The target is a CHRD domain-containing protein from a Gemmatimonadota bacterium.

Target sequence: MASRYFLGNLLVLAVLAAACGDDETGPSEERFASVLSGAGEVPAVATSASGSASLKLRGSTMDVTVSVSNLGGAFAVHIHGPATTGQEADPVVGLPIADGVTSGTLASVTGATATSLRGLTVMKGTVSFDSALVLIRKGLAYINVHTEANPDGEIRGHIGKSATSNPDPPGGGGY

Starting nanobody, numbered sequentially along the chain: QVQLVESGGGLVQPGRSLRLSCAASGYTISHFAMAWYRQAPGKQRELVASISTSGSADYADSVKGRFTISRDNGKNTVYLQMNSLKPEDTAVYYCNVFMSSYWGQGTQVTVSS

Computed backbone of the complex, before any changes:
């Protein structure tokens, strides 16, 4: 039976093995975005300020960047949860912010973990750092920027998943 | 604009008590978690206690059972009751709108025999 040497054993197994195993490396990067606006506040705030956030989660590690335009007097940037759009929640993560920024990068943290917060602050006793990552992954978190003119928040955006295969993300995951 | 003014610091002997006050103005603190930090000479500023908007408190291990944070939203004030003071509690104590850039100027606490 000469055909069995060829057809079944090596080519099928080699193709299946190559397809199954070639690109498995460490934890996948999950990307999230948020579009921050006064309309996103509860209740809505009339402002010309706007912002965006980019979050990257890899296992238990978080990168987060918040950028703003036409924003003055920021004194706090928080991740809040659990909440859906239109709900309010307590802050769970505080971001260190750059002084005096009115346009550009207001906050940027790379490589934060539960044991190395990289300048992040967490609310002990209610939500851990790892629990905050769960809220982000479940779509139950939002970013809020607090300013002197609007101490309860001037611009807010829900954190949503970004499309990882789209080179021009449509922003649909930013709500 | 939120302003925070601490008071109640001083020089005390070990084993004694002090009560710190943080009076806030410019905005009601009822919507914010509040915190006390301290900084001893040559050391990093450290979180001592925090209190949520609902009154839930958390403490550094070094002060648990000796210190109590509380808030009176009607007086727009946060307190730190410090009992059984030790020399290692010597520091400048700062009030902070928790997770924010709003800080008080600080009040000195010195515990010395």
């Amino acid at each position: 039976m000469a055909s069995r040497y060829f057809l079944g054993n090596l080519l099928v197994l080699a193709v299946l093995a190559a397809a199954c195993g070639d690109d498995e490396t460490g934890p996948s990067e999950e990307r999230f975005a948020s579009v921050l606006s006064g309309a996103g506040e509860v209740p809505a705030v009339a402002t010309s300020a706007s912002g965006s956030a980019s979050l990257k989660l890899r296992g238990s590690t978080m990168d987060v960047t918040v950028s703003v335009s036409n924003l003055g007097g920021a004194f706090a940037v928080h991740i809040h949860g659990p909440a859906t759009t239109g709900q309010e929640a307590d802050p769970v993560v505080g971001l260190p912010i750059a002084d005096g920024v009115t346009s550009g990068t207001l906050a940027s943290v790379t490589g934060a973990t539960a044991t190395s917060l990289r300048g992040l602050t967490v609310m002990k006793g209610t939500v851990s750092f790892d629990s905050a990552l769960v809220l982000i992954r479940k779509g139950l978190a939002y970013i809020n920027v607090h300013t002197e003119a609007n101490p309860d928040g001037e611009i807010r955006g829900h954190i949503g998943k970004s499309a990882t295969s789209n080179p021009d993300p449509p922003g649909g995951g930013g709500y | 604009q939120v302003q925070l003014v601490e008071s109640g610091g001083g020089l005390v002997q070990p084993g004694r008590s002090l009560r710190l006050s943080c009076a806030a103005s410019g905005y009601t603190i009822s919507h914010f978690a509040m915190a006390w930090y301290r900084q001893a000479p040559g050391k990093q500023r450290e979180l001592v206690a925090s209190i949520s908007t609902s009154g839930s408190a958390d403490y550094a291990d070094s002060v648990k059972g000796r210190f109590t944070i509380s808030r009176d939203n009607g007086k727009n004030t946060v307190y730190l009751q410090m009992n059984s003071l030790k020399p290692e509690d010597t520091a400048v104590y700062y009030c902070n709108v928790f997770m924010s850039s709003y800080w008080g100027q600080g009040t000195q606490v010195t515990v010395s025999s």

All structures and changes in binding described here are computational predictions, not laboratory measurements.

## Round 1: F32Y, D58Q and S101T

Three binder positions change together. Phe32 in CDR1 rests against the target's Phe75 and Pro151, and Asp58 in CDR2 against its Lys124. Ser101 in CDR3 touches target Phe75 and hydrogen-bonds to its backbone.

The combination is predicted to be strongly deleterious. No reliable binding arrangement emerges, and the loss cannot be assigned to any one edit. The starting design remains the parent sequence.

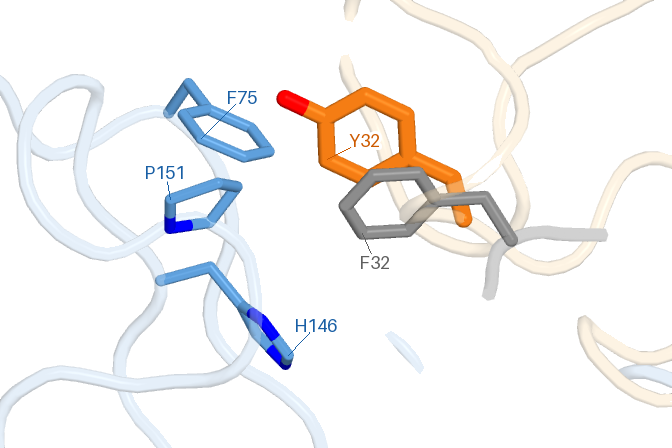
F32Y beside target Phe75, His146 and Pro151, with the old side chain in gray, the new one in orange and target residues in blue. Each close-up shows one of several predicted models, with close polar atoms joined by dashes; the text follows the consensus of the predictions, so the two can differ.

## Round 2: M99W

The binder's Met99, in CDR3, nestles among target His78, Pro91, Val93, Gly94, Thr121, Val122 and Met123, and makes a backbone hydrogen bond to His78.

Tryptophan is predicted to be highly deleterious and is dropped. The model cannot place the binder with confidence. A rigid double ring probably cannot follow the contours that flexible methionine fills.

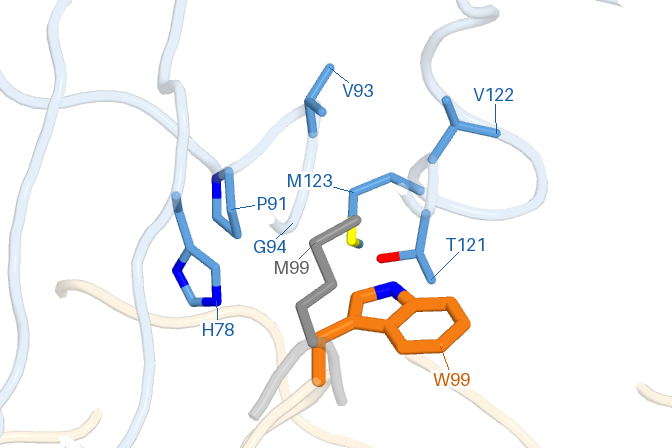
M99W among target His78, Val93, Thr121 and Met123.

## Round 3: S101I

This edit replaces the binder's Ser101, which touches target Phe75 and makes two hydrogen bonds to its backbone.

The predicted effect is deleterious, so serine stays. Ile101 keeps only the backbone-to-backbone bond, while reaching target Ile97 and Asp99. Elsewhere, binder Ala33 and Thr53 gain contacts, but Met99 loses its hold on target His78 and Pro91. That disturbance may outweigh the added packing.

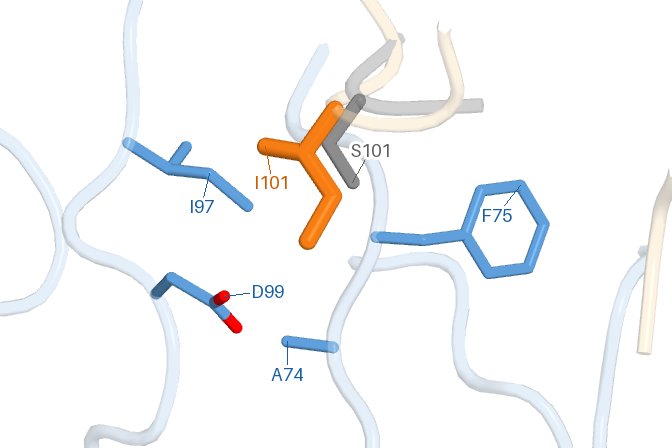
S101I near target Phe75, Ile97 and Asp99.

## Round 4: H31R, S50L and Y102L

In the binder, His31 of CDR1 hydrogen-bonds to target Asp152, Ser50 of CDR2 has no consistent partner, and Tyr102 of CDR3 lies against target Phe75.

Together the edits are predicted to be beneficial, and all three enter the parent sequence. Arg31 forms a salt bridge with Asp152, Leu50 grazes target Met123, and Leu102 stays on Phe75. A lasting positive charge suits an acidic partner, though this round cannot separate the three contributions.

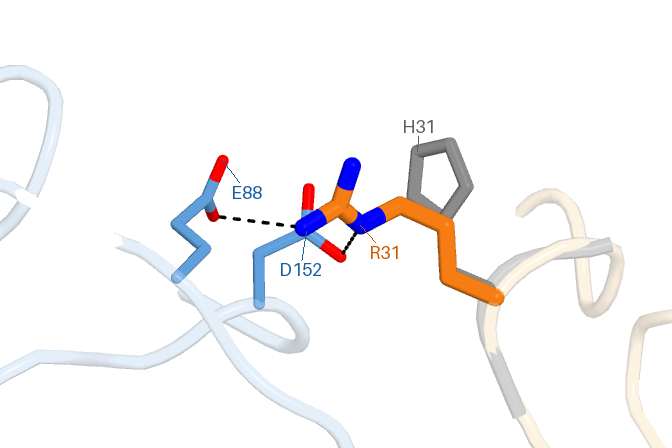
H31R with target Glu88 and Asp152.

## Round 5: F32Y

Now tested alone, this edit adds a hydroxyl to the binder's Phe32, which sits against target Phe75 and Pro151.

It is predicted to be deleterious and is set aside. Tyr32 hydrogen-bonds to target His146 and the backbone of Pro151, but gives up the original packing. Those polar bonds apparently do not repay the lost hydrophobic contact.

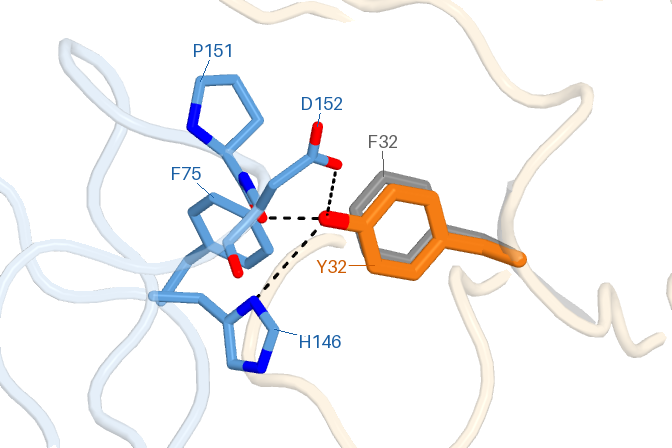
F32Y near target Phe75, His146 and Pro151, with the old binder laid onto the new pose.

## Round 6: L102Y

The binder's Leu102, in contact with target Phe75, reverts to tyrosine.

The reversal is predicted to be deleterious, so leucine remains. Tyr102 also touches Phe75, leaving the contacts with little to explain the difference. The comparison does suggest that leucine contributed to the gain in round 4.

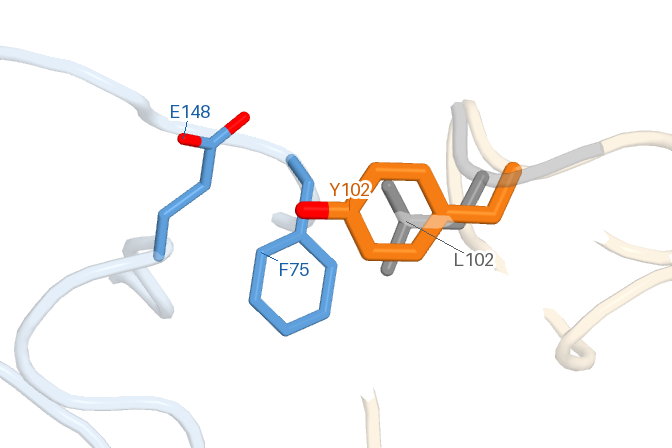
L102Y beside target Phe75 and Glu148.

## Round 7: F32W, Y59S and F98I

The binder's Phe32 lies on target Phe75 and Pro151, Tyr59 in CDR2 brushes target Lys124, and Phe98 in CDR3 leans on target Met123.

This set is predicted to be strongly deleterious, and none of it is kept. Trp32 retains both partners and hydrogen-bonds to target Asp152. Ile98 holds Met123 and adds a backbone hydrogen bond to target His78, while Ser59 has no steady partner. These contacts neither explain so large a loss nor single out an edit.

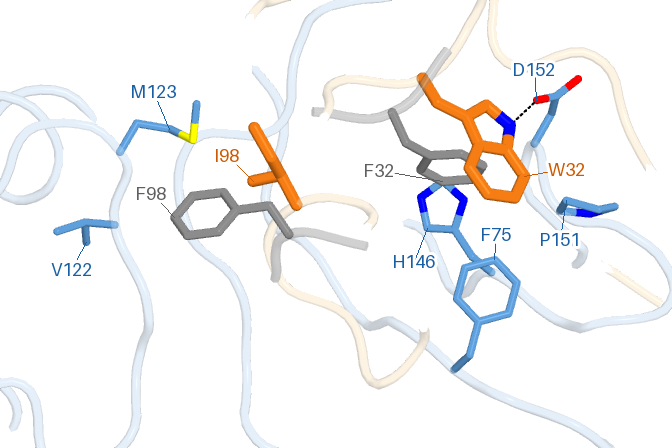
F32W and F98I near target Phe75, Met123, Pro151 and Asp152.

## Round 8: M99Y

Tyrosine replaces the binder's Met99 in the pocket lined by target His78, Val93, Met123 and their neighbors.

The prediction is strongly deleterious, and the parent sequence stands. As with tryptophan, no convincing complex forms, suggesting that this pocket accommodates aromatic rings poorly.

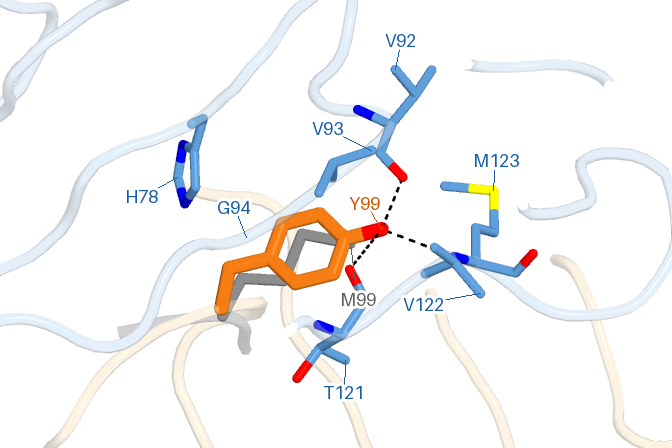
M99Y among target His78, Val93, Thr121 and Met123.

## Round 9: D58R

This edit reverses the charge of the binder's Asp58, which now only skims target Lys124.

Arginine is predicted to be highly deleterious and is discarded. It makes a glancing contact with target Gly125, and binder Phe32 picks up target His146. Repulsion from Lys124 is plausible, although such light contacts hardly account for the size of the drop.

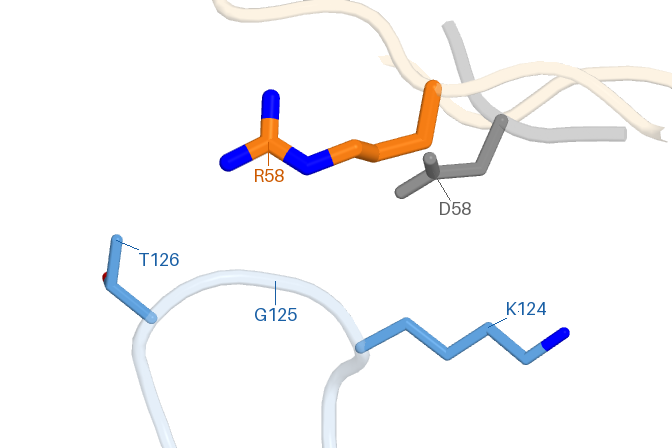
D58R near target Lys124, Gly125 and Thr126.

## Round 10: F98M, S101K and L102Y

All three edits fall in the binder's CDR3. Phe98 touches target Met123, Ser101 bonds to the backbone of target Phe75 and touches Ile97, and Leu102 rests on Phe75.

The trio is predicted to be strongly deleterious, leaving the parent sequence unchanged. Yet new hydrogen bonds to the target appear: Met98's backbone to His78, Lys101 to the backbone of Ala74, and Tyr102 to Glu148. Tyrosine was already unfavorable alone, but the shares of the other two edits are unknown.

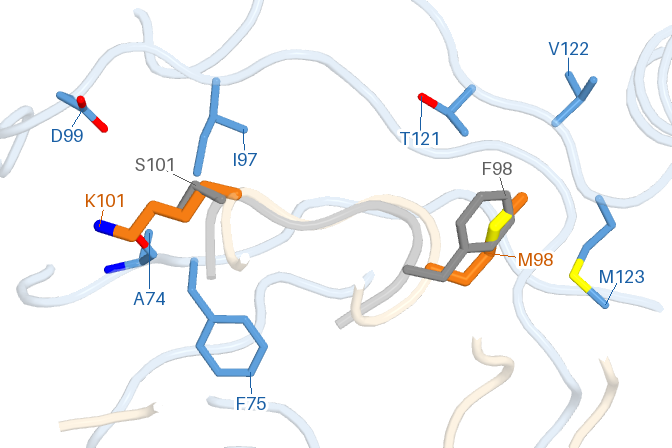
S101K and F98M near target Ala74, Phe75, Ile97 and Met123.

## Round 11: M99V

A short, branched side chain replaces the binder's Met99, which spans the pocket from target His78 to Met123.

Valine is predicted to be severely deleterious, so methionine stays. The backbone bond to His78 survives, but packing shrinks to target Gly94 and Thr121, and the binder shifts. Taken with the aromatic variants, this suggests that the pocket needs both reach and flexibility.

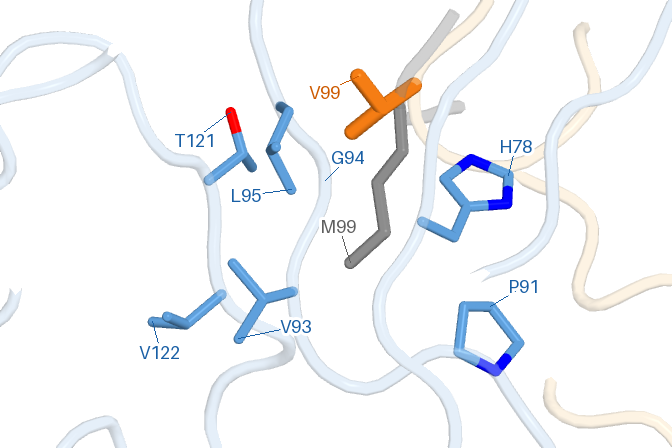
M99V among target His78, Val93, Gly94 and Thr121.

## Round 12: S101I

The edit from round 3 returns, in a parent sequence that now carries Arg31, Leu50 and Leu102. Binder Ser101 touches target Ile97 and bonds twice to the backbone of Phe75.

This time it is predicted to be beneficial and is carried forward. Ile101 keeps the backbone-to-backbone bond and packs against target Phe75, Ile97 and Asp99. Binder Phe32 gains target His146, and Leu50 settles onto Met123. Crucially, Met99 keeps its contacts, which may be why the extra hydrophobic packing now pays off.

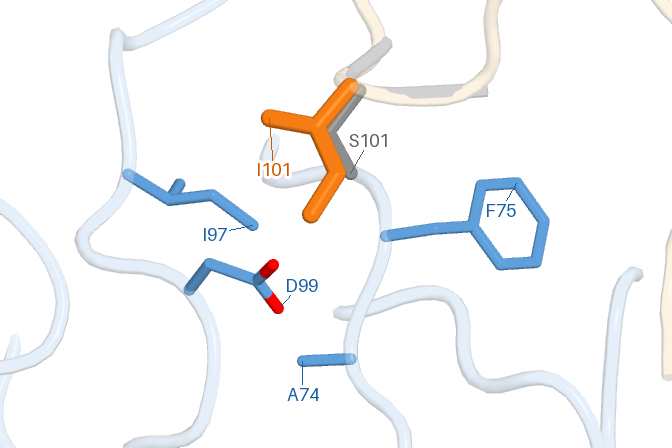
S101I beside target Phe75, Ile97 and Asp99.

## Round 13: L102Y

With Ile101 next door, tyrosine again replaces the binder's Leu102 against target Phe75.

The edit is predicted to be deleterious here too and is not retained. Tyr102 touches Phe75 and hydrogen-bonds to target Glu148, while Ile101 loses target Asp99. Both single-edit tests suggest that the smaller, aliphatic leucine fits this spot better.

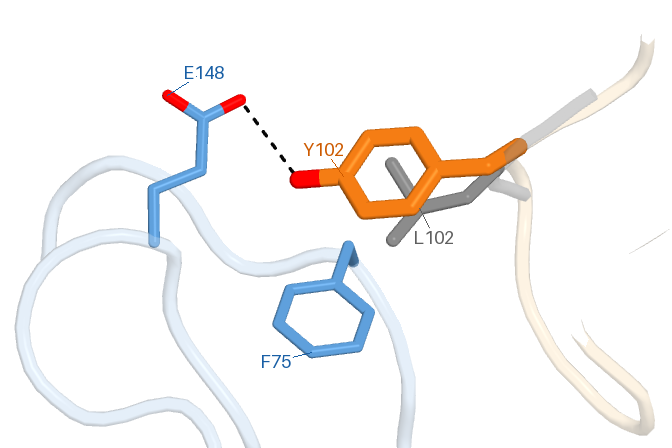
L102Y with target Phe75 and Glu148.

## Round 14: Y27L

The binder's Tyr27, in CDR1, rests on target Pro151. Its starting hydrogen bond to target Asp152 is already absent in the parent sequence.

Leucine is predicted to be beneficial and is adopted. It keeps the Pro151 contact, while the binder's framework Val2 reaches target Glu148 and Phe32 lets go of His146. A smaller nonpolar group may let this edge sit closer to the target.

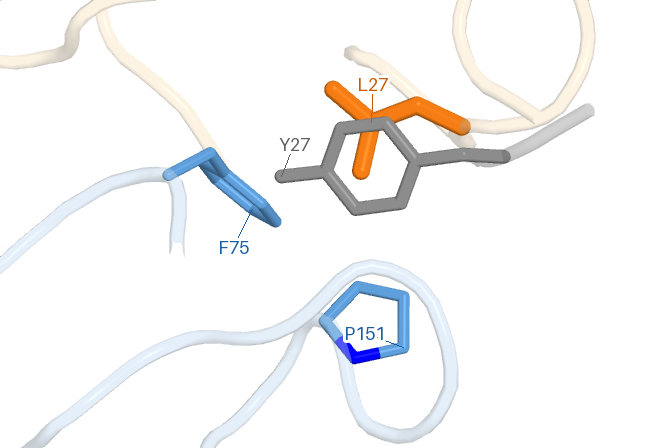
Y27L near target Phe75 and Pro151.

## Round 15: S56D

This edit puts a negative charge at the binder's Ser56, a CDR2 residue with no regular target contact.

The predicted result is deleterious, and serine is kept. Asp56 finds no partner either, but the binder shifts position. No direct contact explains the loss.

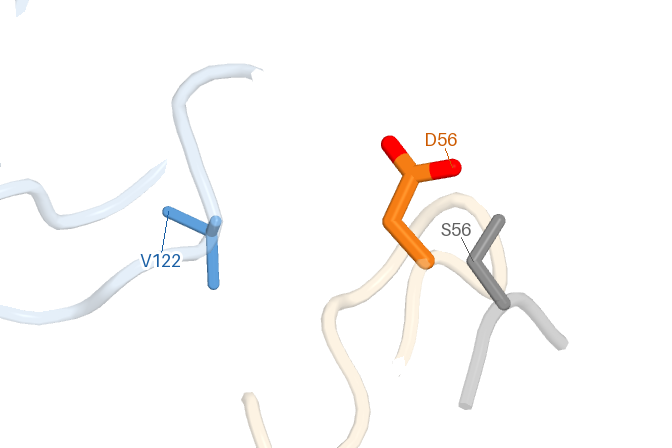
S56D with target Val122.

## What the target wants

The best design is the parent sequence from round 14, carrying Y27L, H31R, S50L, S101I and Y102L. It is predicted to bind far better than the start, with a confidently modelled interface.

Final sequence: QVQLVESGGGLVQPGRSLRLSCAASGLTISRFAMAWYRQAPGKQRELVALISTSGSADYADSVKGRFTISRDNGKNTVYLQMNSLKPEDTAVYYCNVFMSILWGQGTQVTVSS

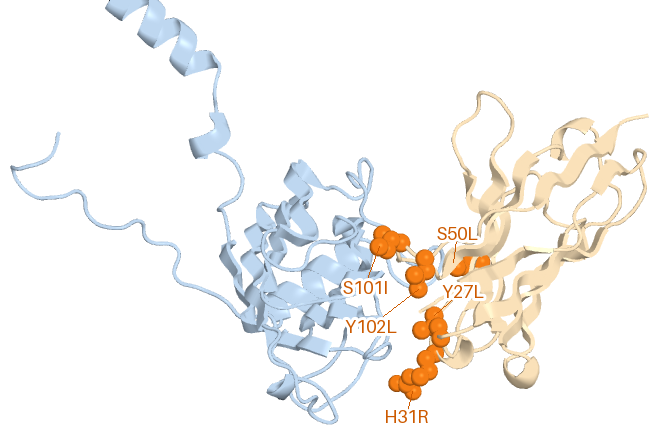
The final complex, with the target in pale blue, the binder in pale orange and side chains that differ from the start as orange spheres.

The predictions favor an interface built around the binder's Met99, whose long, flexible side chain fills the pocket between target His78 and Met123. Binder Phe98 and Leu50 add nonpolar contact with Met123, though neither was tested alone.

A second hydrophobic cluster surrounds target Phe75 and Pro151. Here the predictions favor leucine at binder positions 27 and 102 and phenylalanine at 32. Isoleucine at 101 keeps the backbone pairing with Phe75, but helps only with the round 4 edits present. Binder Arg31, introduced in that group, ends up forming salt bridges with target Glu88 and Asp152.

The predictions disfavor aromatic or short, branched side chains at binder position 99, tyrosine at 32 or 102, arginine at 58 and aspartate at 56. Overall, they reward well-fitted nonpolar packing more consistently than extra hydrogen bonds.